The starting design was a nanobody modelled against NrdH-redoxin from Bacillales, with its CDR2 along one target helix and its CDR3 and framework spread over a second helix and the nearby loops.

Target sequence: MHKIILYTQPDCPPCEYSKLFLQEHGFDFEIKDIQKDPIAKKELIKKYQSFSTPTFIIDDSVIYGFDLEKITTALNIEV

Starting nanobody sequence: QVQLVESGGGSVQAGGSLRLSCAASGRTSSIFIMAWFRQAPGKERENVAVIFVKYDFTYYAESVKGRFTISRDNAKNTVYLQMNSLKPEDTAVYYCAALARPEGSTSPRNLKLYWGQGTQVTVSS

The predicted pose of the binder on its target:
């Protein structure tokens, strides 16, 4: 339904509850750990202009941090 | 469904404090997340603080970290925003929001974001 990529890193509590949010509500997503994967880090910075985690890529939307309104809008959750 | 009523807004001098309250009513057991947003005139609404009801995990926008604290009282279905060290740039209408499952839904992806009416906060220099 949606293409979802979550950029994360270790020791990132917001990253952990972002994973829990997506899992509990039945969304399929891909995780990219920027500490373990230098290519993911380069993508985050260069392609998405993000310097922080979590960063959500939902279809064509780039969302910095746990921005509830932007996340729910990108997932077509009624507002 | 879910109704949200904010209170506690007002005017304060820079450096001061305010405590906002958001009382939830209706199908409050269906709420997963409560949040505070703010919108200054001519600007996009921004997420200020989030609390996960089940886990008590919290999230804050960078601009408010260390100054604002979100908390909740389960017995009263109320969420608070304690705002300390207020600055003129904190001036905005503050909205309470709740992410919940709408009545009659069986799909885990079927969620709705409910909004309060907002409360004005004005910080003067």
């Amino acid at each position: 339904m949606h293409k979802i990529i979550l950029y994360t890193q270790p020791d990132c509590p917001p990253c952990e509850y972002s994973k829990l949010f997506l899992q509990e509500h039945g969304f399929d997503f891909e995780i990219k750990d920027i500490q373990k994967d230098p290519i993911a880090k380069k993508e985050l910075i260069k392609k998405y202009q993000s310097f922080s985690t979590p960063t959500f890529i939902i279809d064509d939307s780039v969302i910095y941090g746990f921005d509830l309104e932007k996340i729910t809008t990108a997932l077509n959750i009624e507002v | 469904q879910v109704q949200l009523v904010e209170s506690g807004g007002g005017s304060v001098q820079a450096g001061g404090s305010l405590r906002l309250s958001c009382a939830a009513s209706g199908r409050t057991s269906s709420i997963f997340i409560m949040a505070w947003f703010r919108q200054a005139p001519g600007k996009e609404r921004e997420n200020v603080a989030v609390i996960f009801v089940k886990y008590d995990f919290t999230y804050y926008a960078e601009s408010v970290k260390g100054r604002f604290t979100i908390s909740r009282d389960n017995a009263k279905n109320t969420v608070y925003l304690q705002m300390n060290s207020l600055k003129p740039e904190d001036t905005a209408v503050y909205y309470c929001a709740a992410l919940a499952r709408p009545e009659g839904s069986t799909s885990p992806r079927n969620l709705k974001l409910y909004w309060g009416q907002g409360t004005q906060v004005t910080v003067s220099s």

Numbering runs sequentially along each chain, without an antibody scheme. CDR2 covered target Y17, L20, E24 and F66, while CDR1 touched F21, H25, F66 and L68. CDR3 reached from target H25 to the C-terminal I77, E78 and V79, and framework R45 formed a salt bridge with target E69. All structures and effects on binding were computational judgments of a predicted interface, and none was measured. Each variant was built on the best design so far, called the template, and every substitution was in the binder.

F32L in CDR1 and L99M in CDR3 came first, and their predicted consequence for complex formation was a large loss. In the template, F32 rested on target H25, and L99 lay against target F21, L68 and T72. The variant could not be placed on the target with confidence, so its new contacts were unknown. A flexible methionine may have filled that largely nonpolar site less well than a branched leucine, but the two substitutions could not be separated.

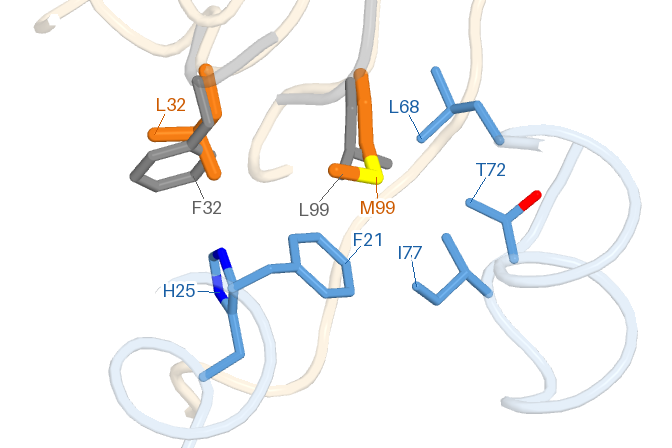
L99M and F32L near target F21, H25, L68, T72 and I77, with old side chains in gray, new ones in orange and target residues in blue. Only one of the repeated predictions is pictured each time, with dashes for its possible hydrogen bonds; the text counts only contacts that most of the models share.

Adding L113A to CDR3 was expected to make binding much weaker. L113 had contacted target L68, E69 and V79, and its backbone had hydrogen-bonded to that of E78. With alanine, no reliable arrangement of the complex emerged. Alanine retains the same backbone groups, so the likely cause was the missing nonpolar bulk between the target's helix and its tail.

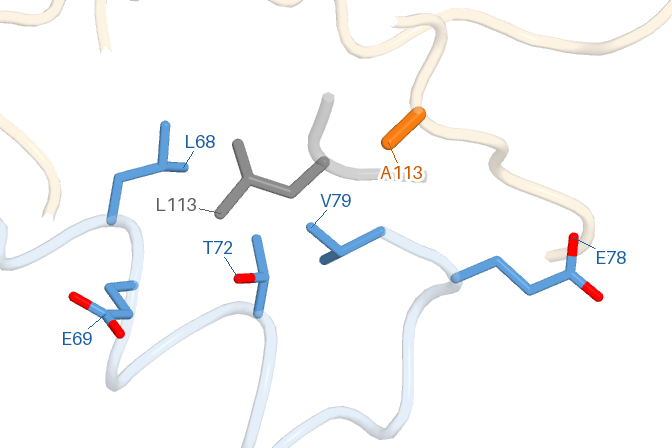
L113A with target L68, E69, T72, E78 and V79.

After L111Y, also in CDR3, the modelled interface was plausibly less stable. Tyrosine touched target H25 and I77 just as leucine had, but binder P108 lost its packing against H25. The larger ring may have displaced the neighbouring part of the loop without finding a new partner.

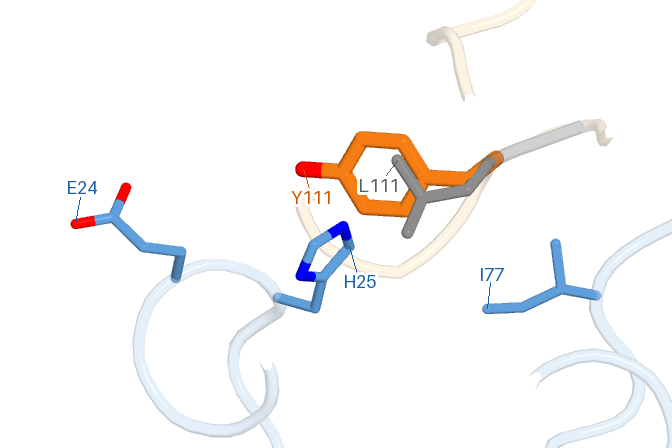
L111Y beside target E24, H25 and I77.

Computationally, the binder carrying L111I bound comparably to the template. Isoleucine preserved the contacts with target H25 and I77. Binder Y59 gained a hydrogen bond to the backbone of target F66, while L99 lost its packing on target T72 and R109 its packing on G26. The site seemed to accept either aliphatic shape of this size, and the template was retained.

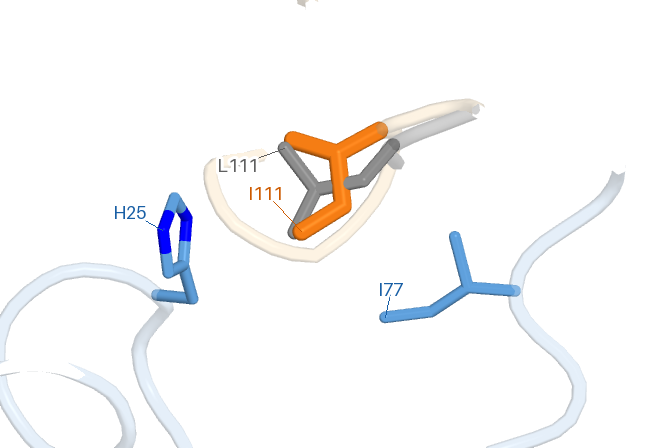
L111I beside target H25 and I77.

For R109I in CDR3, the predicted effect on complex formation was a large loss. Arginine had donated a hydrogen bond to the backbone of target G26 and lain across G26 and F27, whereas isoleucine kept only F27. Binder Y55 also lost target L20 and P108 its packing on H25, although F52 gained F21. This target loop apparently favored a long side chain with a polar tip that could reach its backbone.

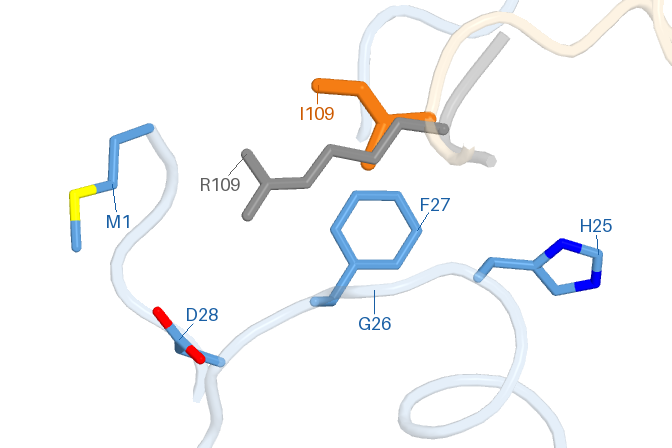
R109I with target M1, H25, G26, F27 and D28.

Introducing I33A into CDR1 was expected to make little difference to binding. Isoleucine had touched target F21, F66 and L68, and alanine made no persistent contact at all. The contacts did not explain why this cost so little, but the result suggested that nonpolar bulk at position 33 was dispensable. The substitution was not kept.

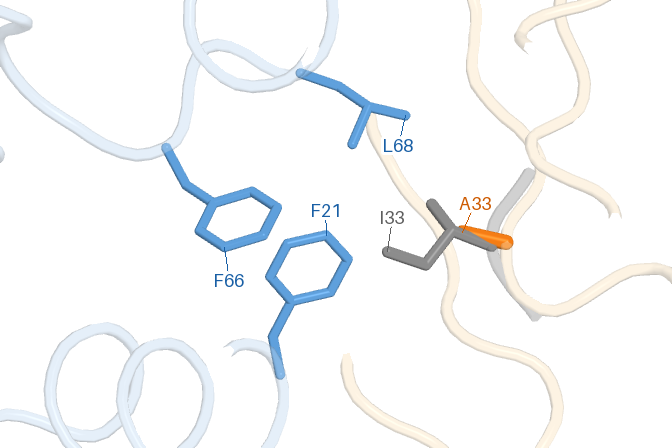
I33A facing target F21, F66 and L68.

With F52L in CDR2, the computed interface was plausibly less stable. Phenylalanine had spanned target Y17 and F66. Leucine reached only Y17, and binder Y55 lost its packing against target E24. A broad, flat ring probably suited this aromatic surface better than the smaller branched side chain.

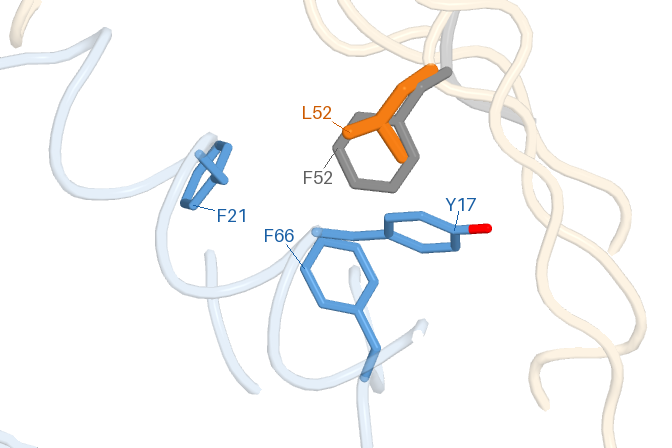
F52L with target Y17, F21 and F66.

The binder carrying F57Y in CDR2 and L111P in CDR3 was computed to bind less favorably than the template. Both positions kept their target partners, Y17 for the first and H25 and I77 for the second. Elsewhere, binder L99 lost target T72 and L113 lost L68, while F32 picked up E24. Proline's constrained backbone may have shifted CDR3, though the added tyrosine hydroxyl could not be ruled out as a cause.

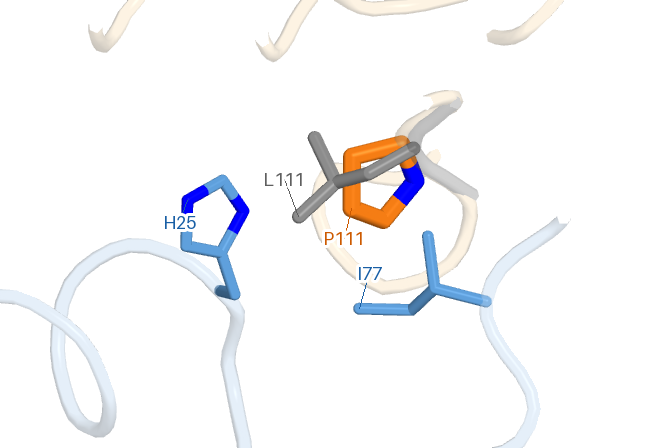
L111P beside target H25 and I77.

F32L and I33D, adjacent in CDR1, together gave a predicted gain in complex formation. L32 stayed on target H25. D33 gave up isoleucine's contacts with target F66 and L68, kept F21, and formed hydrogen bonds to Y17 and H25. Binder F52 exchanged target F66 for E24 and H25, and V50 gained Y17, while P108 lost its packing on H25 and L113 its backbone bond to E78.

A carboxylate plausibly suited the polar groups on the target's tyrosine and histidine, though neither substitution was tested alone. The result also cast suspicion on L99M in the first variant, since leucine at 32 was acceptable here. This variant became the template.

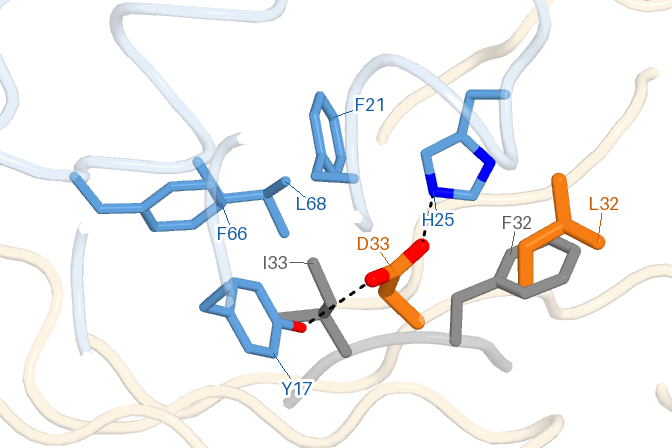
I33D and F32L with target Y17, F21, H25, F66 and L68.

Adding P102R and N110G to CDR3 was expected to make binding tighter. Neither original residue had a lasting target contact. R102 now formed a salt bridge with target E78, while G110 remained out of contact. Binder S107 gained a hydrogen bond to the E78 backbone, P108 reached target N76, and F57 reached E16, although Y59 lost a hydrogen bond to the F66 backbone. Arginine complemented the acidic tail, and glycine or the removal of proline may have let the loop settle against it. The credit could not be divided, and both were carried forward.

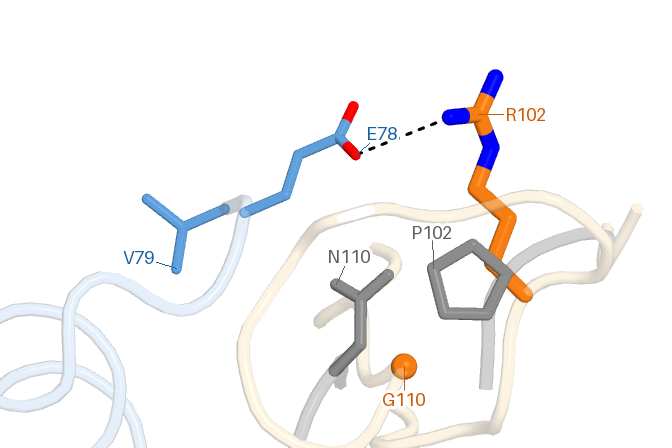
P102R and N110G near target E78 and V79.

After F57L in CDR2 and L99D in CDR3, the predicted interface was much less stable. F57 had covered target E16, Y17 and L20, but leucine retained only Y17. L99 had contacted target F21, H25 and T72, whereas aspartate made only a hydrogen bond to H25. Binder N47 lost its contacts with target D67 and F52 its backbone bond to Y17, while P108 and L111 gained F27. Reduced helix coverage or a charge placed beside F21 could each have been responsible.

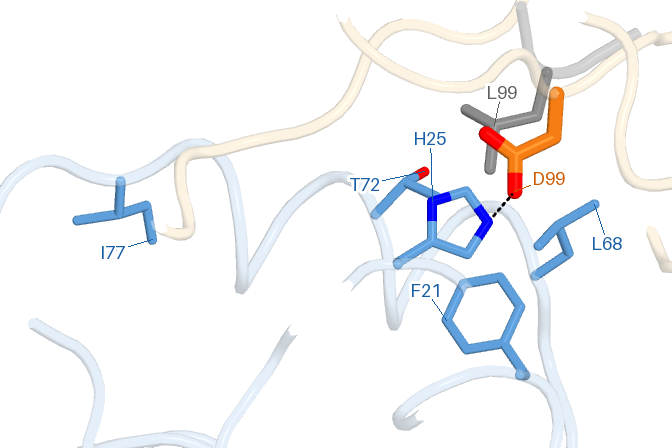
L99D with target F21, H25, L68, T72 and I77.

Computationally, the binder carrying F52K and K54R in CDR2 bound far less favorably than the template. F52 had lain over target Y17, L20, E24 and H25, with a backbone hydrogen bond to Y17. K52 kept packing on Y17 and L20 and formed a salt bridge with E24, but lost H25 and the backbone bond. R54 only grazed E24, where K54 had made a salt bridge. Binder Y55 also lost its hydrogen bond to E24, and D33 sat close to that like charge. The new ion pair apparently could not offset these changes.

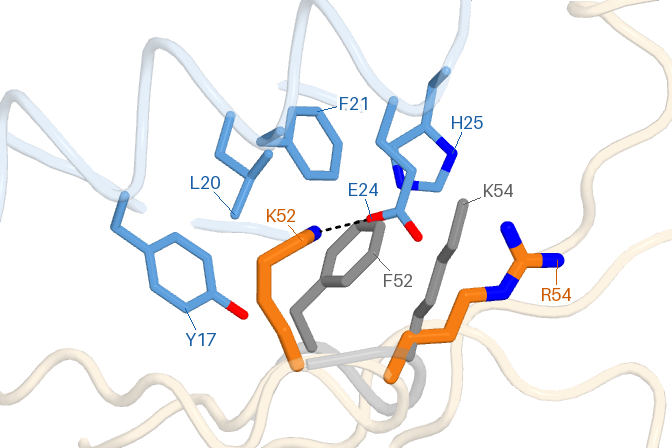
F52K and K54R with target Y17, L20, F21, E24 and H25.

K54R alone made no appreciable difference to predicted complex formation. The salt bridge with target E24 again gave way to a marginal contact, and binder Y59 gained a hydrogen bond to the target F66 backbone. That salt bridge therefore seemed expendable, which pointed to F52K as the main liability in the preceding variant. The template kept K54.

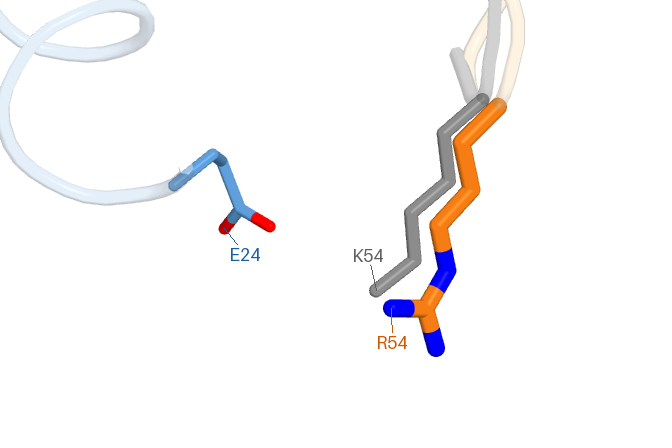
K54R beside target E24.

Introducing Y59I into CDR2 was expected to tighten binding. Isoleucine retained tyrosine's contacts with target P14, Y17 and F66 and added P13. Binder I51 gained a backbone hydrogen bond to target Y17, F52 reached F21, and F57 reached P13, while L99 and R109 each lost a contact with H25. The compact side chain may have let CDR2 sit closer to the two prolines at the start of the helix. This variant became the template.

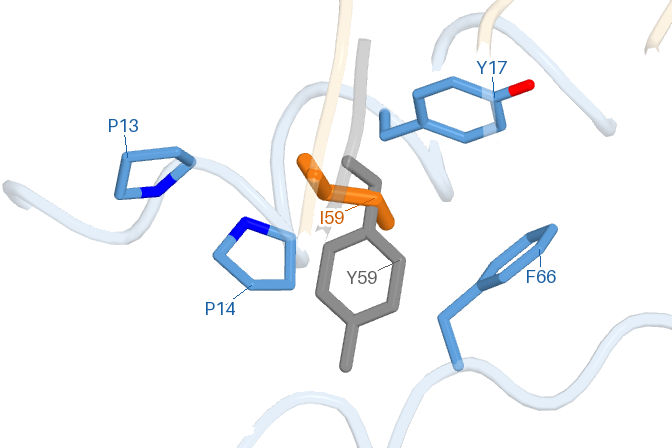
Y59I with target P13, P14, Y17 and F66.

With F52W and F57W in CDR2, the modelled interface was much less stable. Despite their size, both tryptophans reached fewer target residues: W52 lost L20 and the backbone bond to Y17, and W57 lost P13 and E16. Binder I51 and N47 also lost their backbone hydrogen bonds to target Y17 and D67, respectively. One or both indoles probably held CDR2 away from the helix.

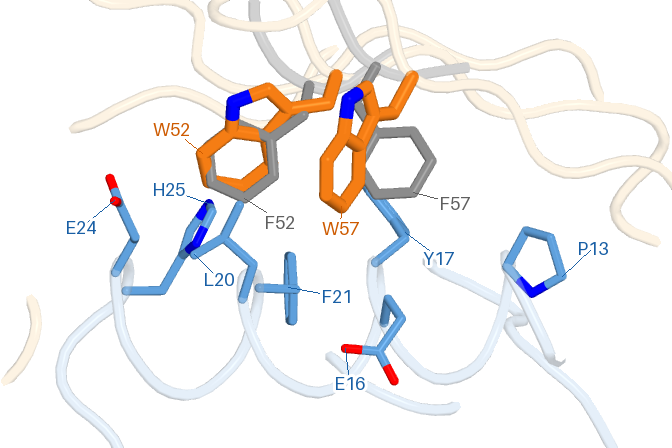
F52W and F57W along target P13, E16, Y17, L20, F21, E24 and H25.

The binder carrying V50D in CDR2 was computed to bind about as well as the template. Aspartate touched target Y17 and F66 as valine had, without adding a hydrogen bond. Binder L99 regained target H25, while N47 lost its backbone bond to D67, R109 its packing on G26, and L111 its contact with F27. The contacts did not show why a charge was tolerated here, and valine was retained.

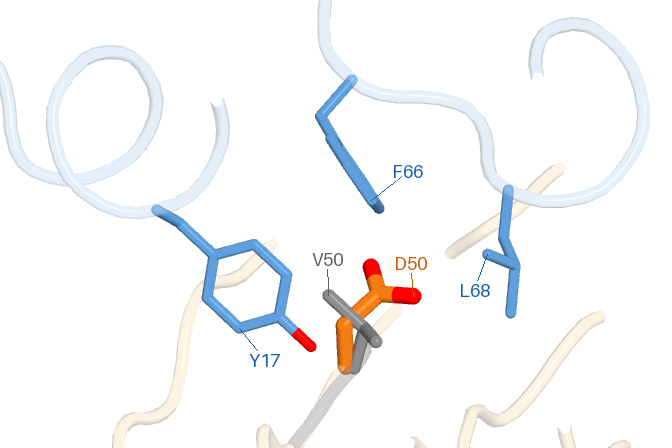
V50D with target Y17, F66 and L68.

The best design overall carried F32L, I33D, Y59I, P102R and N110G. Its interface was modelled with confidence, and it was predicted to bind far better than the starting nanobody.

Final sequence: QVQLVESGGGSVQAGGSLRLSCAASGRTSSILDMAWFRQAPGKERENVAVIFVKYDFTIYAESVKGRFTISRDNAKNTVYLQMNSLKPEDTAVYYCAALARREGSTSPRGLKLYWGQGTQVTVSS

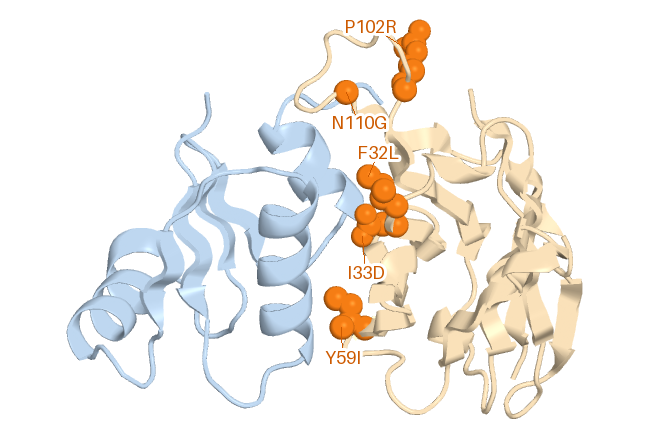
The final complex, with the target in pale blue, the binder in pale orange and side chains that differ from the start as orange spheres.

The predictions favored close coverage of the target helix from P13 to H25. That meant phenylalanine at binder position 52, a compact isoleucine at 59 and, on evidence from paired substitutions only, phenylalanine at 57. Aspartate at 33, accompanied by leucine at 32, supplied hydrogen bonds to target Y17 and H25. In CDR3, they favored leucine at 113 against target L68 and V79, leucine or isoleucine at 111 against H25 and I77, and probably leucine at 99 against F21 and T72. Arginine suited position 109, where it reached the target G26 backbone, and position 102, where it paired with E78 in a loop that also carried G110. Framework contacts around target D67 to K70 were present in the final design, but most were never probed.

The predictions argued against shortening 113, removing the polar reach of 109, placing tyrosine at 111, replacing the ring at 52 with leucine or lysine, or enlarging 52 and 57 together to tryptophan. Positions 50 and 54 tolerated the substitutions tried. Overall, the modelled target preferred nonpolar side chains sized to its surface, with polar groups placed where they could reach a partner without sacrificing that packing.